The starting design was a 66-residue minibinder that lay with its first strand paired to a strand of YigI, a medium/long-chain acyl-CoA thioesterase from Pseudomonadota.

Target sequence: MTASLAHAVPAEPEPLSAARAGAIATSFSRQGLMRTFGAELARVQRGEVELAMPWSEDVTQQHGFFHGGVVGALADSACGYAALTLVGEDEAGLTAEYKINLLSPAQGERLVAVGRVLKPGRTLIVAQGDVYVEQQGRRKPVATMLMTLCVVKTLGHV

Starting binder sequence: MKSYDELLAEKTKKELKELRKNNPDAYLFVRTPKGGTFFFEPPKPGEDVDKSIEKQMKAFREFLKR

Binder Y27 and F29 made the pairing through backbone hydrogen bonds to target V44 and A42, respectively, while their rings rested on the neighboring surface. Binder N23, D25 and A26 made contacts from the preceding loop, and R31 from farther along the strand. All structures and outcomes described here were computed, and none was measured. Each candidate was made from the best design so far, called the baseline.

The first candidate combined L19Y, D25T, Y27F and L28F. Binder L19 and L28 had only grazed the target, D25 had rested on target P15, and Y27 had hydrogen-bonded to the backbone of target L16, S17 and A18. Predicted engagement was reduced relative to the baseline, which was kept. No reliable pose emerged. Loss of the tyrosine hydroxyl was a plausible cause, but could not be separated from the other changes.

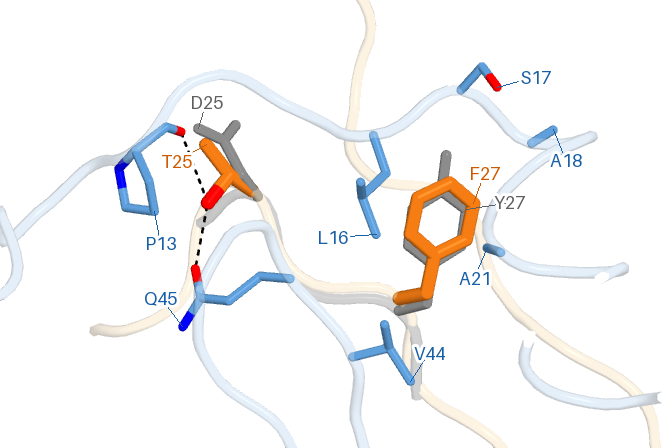
Y27F and D25T near target L16, S17, A18 and Q45, with old side chains gray, new ones orange and target residues blue. Here and below, any dashes link polar atoms that lie close in one sampled model; the text follows the consensus of the predictions, so the two can differ.

The next candidate carried F39M, in the binder's second strand, where phenylalanine had made no lasting target contact. In comparison to the baseline, it showed a gain in predicted affinity and was carried forward. M39 lay against target A18 and A21, suggesting that a flexible chain could reach these small helical residues where a rigid ring could not.

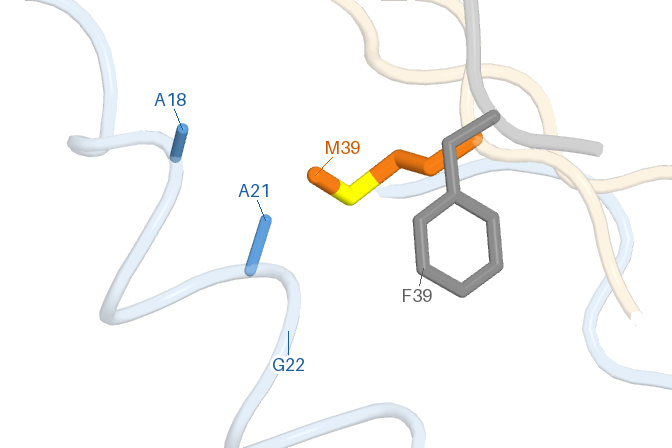
F39M beside target A18, A21 and G22.

L19F, D25E, L28I and R31F were then made together. The leucines had brushed target R43 and A42, while D25 and R31 had leaned on target P15 and E40. There was reason to expect much weaker binding, and the set was discarded. F19 and F31 met target R43 and E40, but E25 left target P15, and binder N23 lost its hydrogen bond to target Q45. A loosened loop may have outweighed anything the rings added.

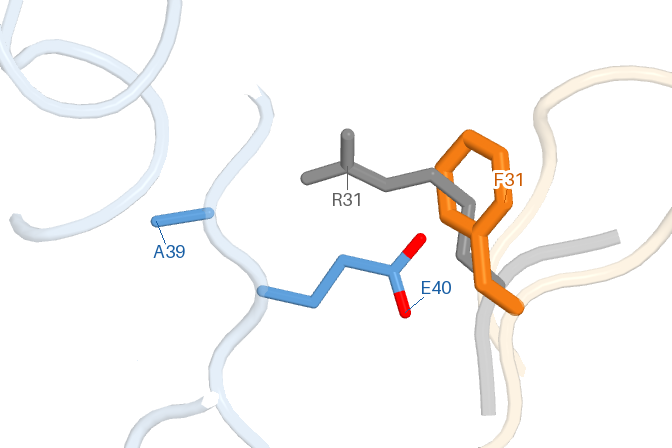
R31F beside target A39 and E40.

L28E, made alone, changed a first-strand residue that had scarcely reached target A42. Against the target, it made for a far worse predicted binder, which could not be placed with confidence. Side chains alternate sides along a strand, so L28 probably faced away from Y27 and F29 toward the binder's own core, where a charge would be costly.

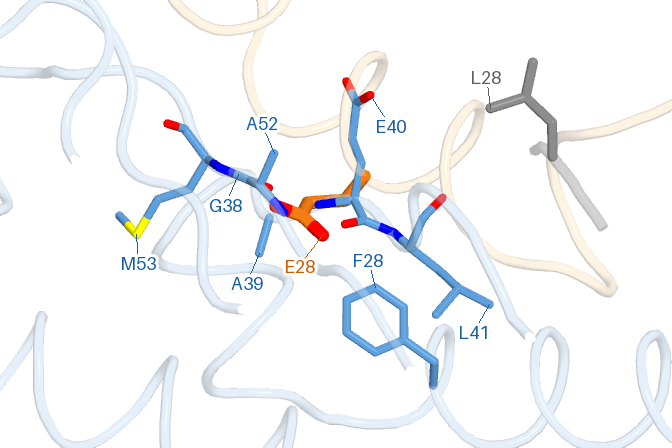
L28E laid onto the earlier pose, near target E40 and L41.

Another candidate joined D25L, A26R and Y27H to L28E. Binder D25 and A26 had touched target P15 and Q45, and Y27 had held target L16 through A18. Modelled engagement fell far below the baseline, and no dependable pose was found. Since L28E had been so damaging alone, the result said little about the other three mutations.

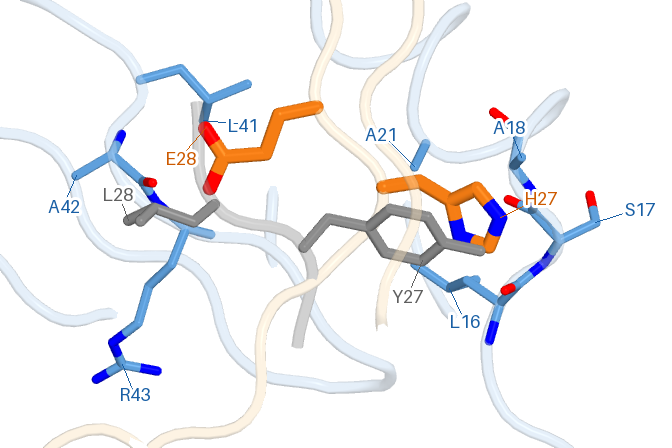
Y27H and L28E laid onto the earlier pose, near target L16, A18 and A42.

A26I, L28V, F29S and M39G followed. Binder A26 had touched target Q45 and L28 very little, whereas F29 had covered target A21, A25, L41 and V44, and M39 target A18 and A21. Compared with the baseline, this candidate showed a large loss of predicted affinity and had no trustworthy pose. Removing two large nonpolar side chains probably stripped much of the hydrophobic interface, although no mutation was isolated.

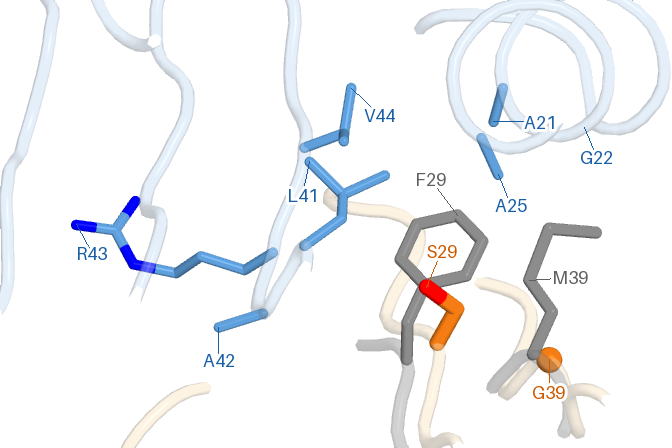
F29S and M39G laid onto the earlier pose, near target A21, A25, L41 and V44.

The next mutations were S3T, R31K and R61K. Of the old residues, only R31 had steadily contacted the target, at E40. Binding was expected to be stronger, and this candidate became the baseline. K31 still rested on target E40, keeping a positive charge beside the acid, while T3 and K61 made no lasting contact. The contacts did not explain the gain.

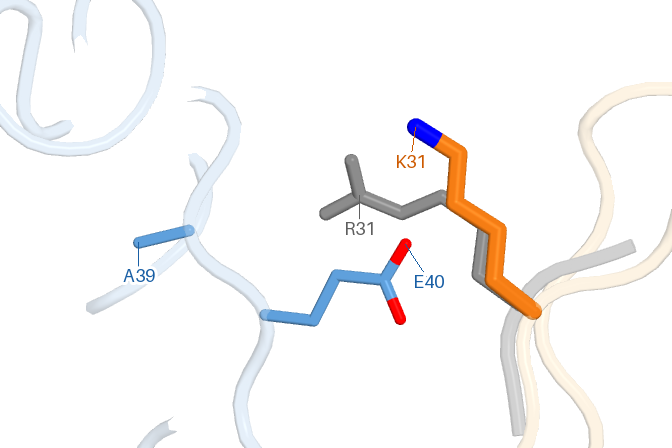
R31K beside target A39 and E40.

N23Q, D25N, G36K and T37V came next. Binder N23 had hydrogen-bonded to target Q45 and D25 had lain on target P15, while G36 and T37 had been outside the interface. Against the target, the set made for a better predicted binder, and all four were retained. Q23 now hydrogen-bonded to target R43 and E48, N25 stayed on target P15, and Y27 lost its packing against target S17. The longer amide, able both to donate and to accept hydrogen bonds, may have suited the oppositely charged pair, but its share of the gain was not isolated.

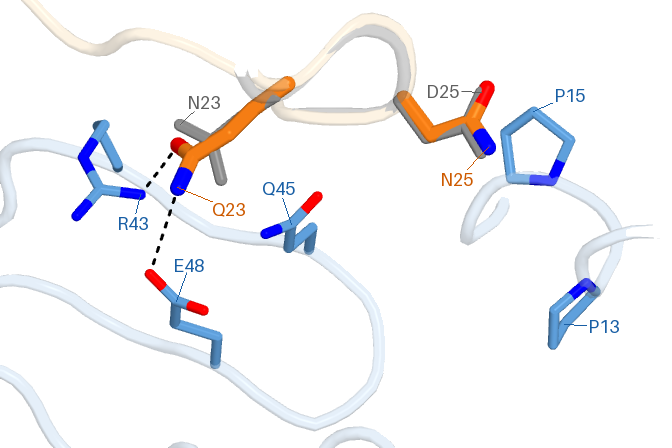
N23Q and D25N near target P15, R43, Q45 and E48.

The following candidate carried Y4E, N25D and R66Q. Only N25 had been in steady contact, with target P15. Predicted engagement was comparable to the baseline, which stayed in place. D25 kept that contact, and Y27 again lay against target S17. Position 25 therefore seemed to accept either the short acid or its amide.

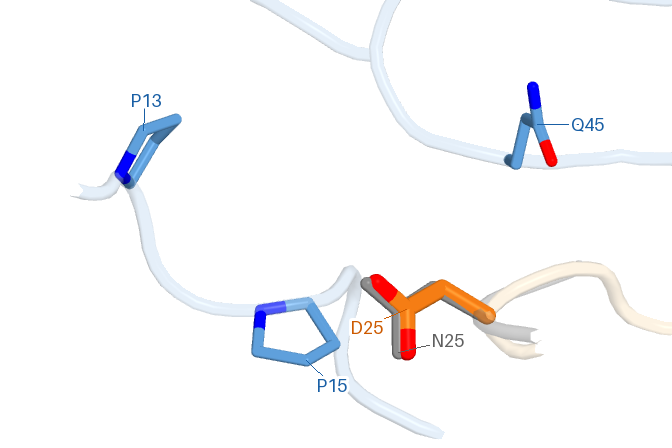
N25D near target P13, P15 and Q45.

K61R restored the original residue at a second-helix position with no lasting target contact. In comparison to the baseline, it showed essentially no change in predicted affinity and was not adopted. R61 also stayed off the target, suggesting that this position had contributed little to the earlier gain. Binder Q23 lost its bond to target E48 at no evident cost.

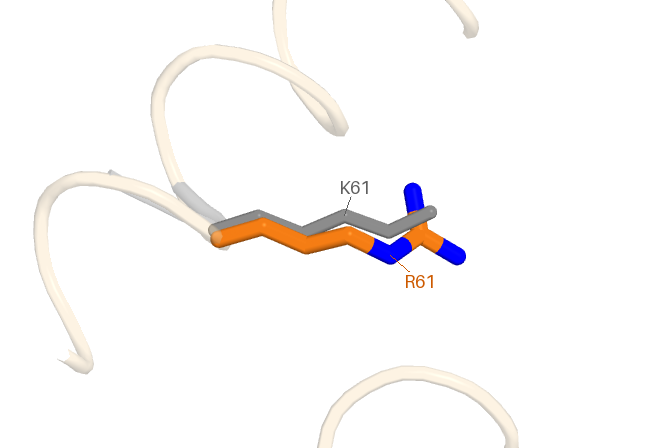
K61R, with no target residue close enough to be drawn.

P42V replaced a binder loop proline that had no steady hold on the target. There was reason to expect weaker binding, so proline was kept. The valine made no lasting contact either, but binder Q23 traded target R43 and E48 for Q45, A26 reached target R43, and Y27 lost its hydrogen bond to target S17. Proline restricts the backbone and may have helped position the interface indirectly.

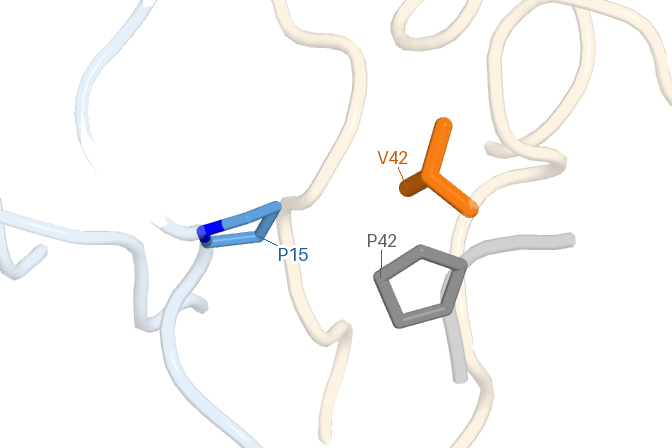
Binder mutation P42V with target P15.

N25W, A26I and P42F were tried together. Binder N25 and A26 had sat on target P15 and Q45, while P42 had made no steady contact. Against the target, these mutations made for a far worse binder in the prediction, with no reliable pose. The larger side chains may have crowded the loop contacts, and losing the proline probably added to the cost.

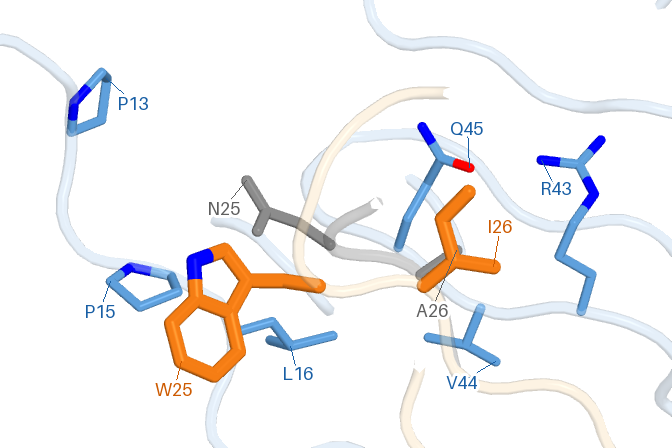
N25W and A26I near target P15, R43 and Q45.

The next candidate combined L19D, Q23T, A26S and Y27I. The first three positions had contacted target R43, Q45 and E48 among them, and Y27 had bonded to target L16 through A18. Computed engagement was greatly reduced relative to the baseline. D19 formed a salt bridge with target R43, and S26 touched target R43 and Q45, but T23 made only glancing contacts. I27 kept the strand pairing and target A21 while losing target L16 through A18. The new salt bridge apparently could not offset the lost hydrogen bonds and packing.

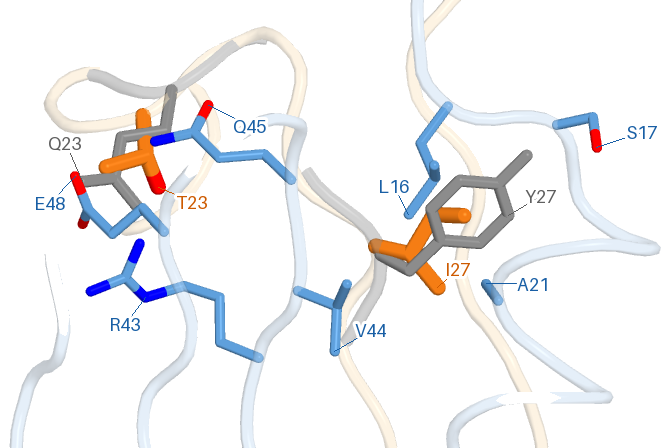
Y27I and Q23T near target L16, A21, R43 and E48.

I53V shortened a second-helix residue that lay outside the interface. Compared with the baseline, the candidate showed about the same predicted affinity and was not carried forward. V53 gained no contact, and the fold seemed to tolerate one fewer carbon there.

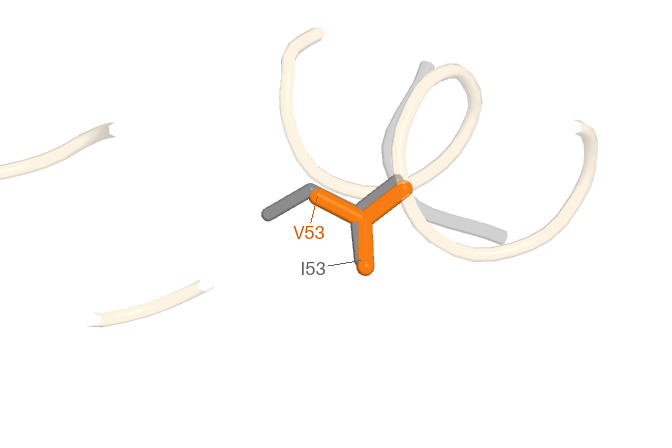
I53V, with no target residue near enough to appear.

Y27Q, F29W and E41M formed another candidate. Binder Y27 had covered target L16, A18 and A21, F29 had occupied the patch around target A25 and L41, and binder E41 had grazed target A18. Binding was expected to be far weaker, and no convincing pose emerged. Glutamine may have offered too little packing surface and tryptophan too much bulk, though their effects could not be separated from each other or from E41M.

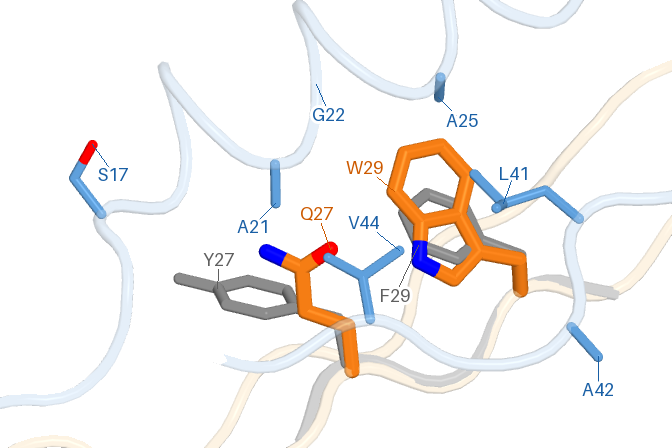
Y27Q and F29W laid onto the earlier pose, near target A21, A25, L41 and V44.

Q23R, A26L and Y27W were then introduced. Binder Q23 had bonded to target R43 and E48, A26 had touched target Q45, and Y27 had bonded to the backbone of target L16 through A18. Against the target, the set made for a worse predicted binder. Salt bridges appeared from binder R23 to target E12 and E48 and from binder E15 to target R43, and L26 spread over target R43 through Q45. However, W27 no longer hydrogen-bonded to target S17 or A18, and M39 exchanged target A21 for G22. The added contacts perhaps mattered less than the precise fit of tyrosine.

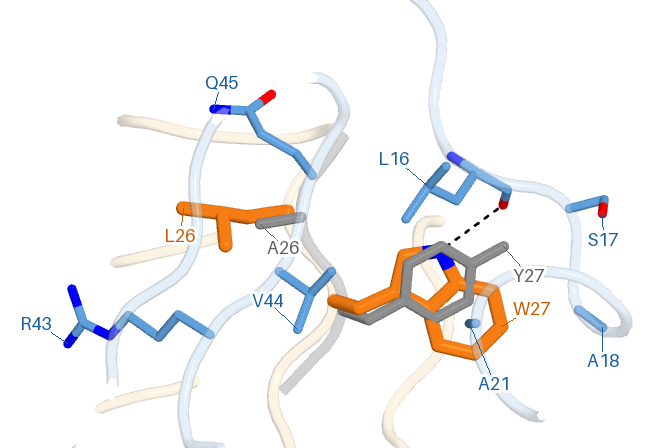
Y27W and A26L near target L16, S17, A18, V44 and Q45.

Y27K changed only the tyrosine, which had both packed against and hydrogen-bonded to the segment beginning at target L16. Predicted engagement dropped far below the baseline, and the binder could not be reliably placed. A flexible, charged chain presumably replaced neither the flat ring nor the hydroxyl that the ring held in position.

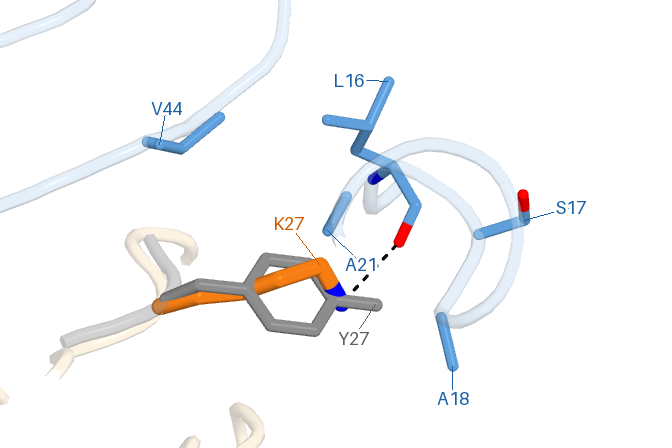
Y27K near target L16, S17, A18, A21 and V44.

F29V replaced the ring that had contacted target A21, A25, L41, A42 and V44. In comparison to the baseline, the candidate showed a loss of predicted affinity. V29 kept the strand pairing and touched target L41 and A42, but lost the rest. Valine was hydrophobic yet apparently too short to reach from the target's strand to its helix.

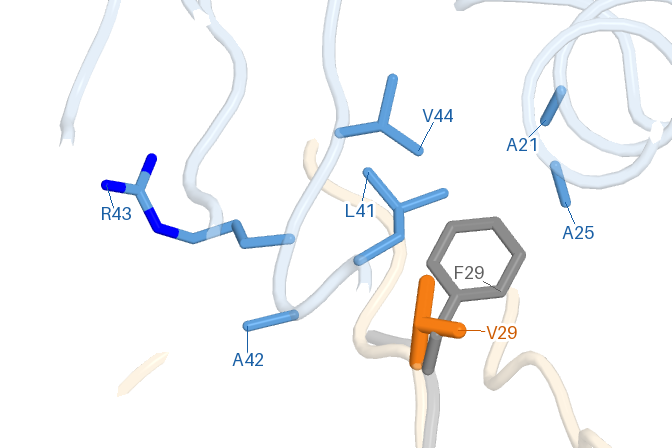
F29V near target A21, A25, L41, A42 and V44.

The best design overall carried S3T, N23Q, D25N, R31K, G36K, T37V, F39M and R61K. It was predicted to bind far better than the starting design, with a confidently modelled interface.

Final binder sequence: MKTYDELLAEKTKKELKELRKNQPNAYLFVKTPKGKVFMFEPPKPGEDVDKSIEKQMKAFKEFLKR

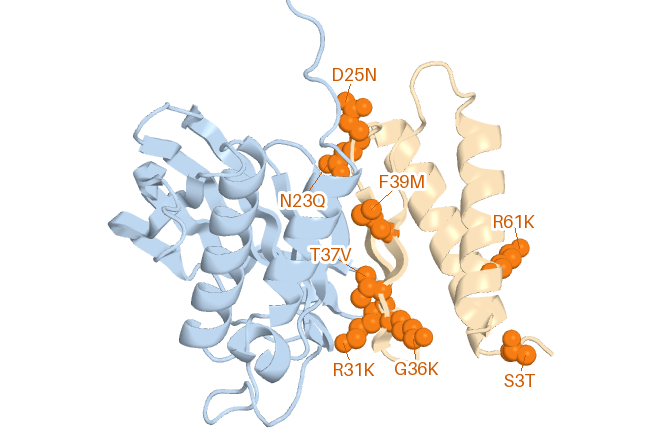
The final complex, with the target pale blue, the binder pale orange and side chains that differ from the start as orange spheres.

The predictions favored a binder strand paired with target A42 and V44 and bearing two aromatic residues. Position 27 was best served by tyrosine, which combined packing with hydrogen bonds to the backbone of target L16 through A18. Position 29 was best served by phenylalanine, which spanned the nonpolar surface between the target's strand and helix, and methionine at 39 extended the packing over target A18 and A21. Around this center, the favored design placed L19 on target R43, Q23 between target R43 and E48, a short polar residue at 25 on target P15, A26 on target Q45, and K31 on target E40, although these positions were varied only in combinations.

The predictions disfavored replacing binder Y27, shrinking F29, putting an acid in place of L28, or exchanging P42 for valine, the last two probably because they supported the binder's own shape. Candidates that gained salt bridges at the rim while giving up the central tyrosine were still predicted to bind less well.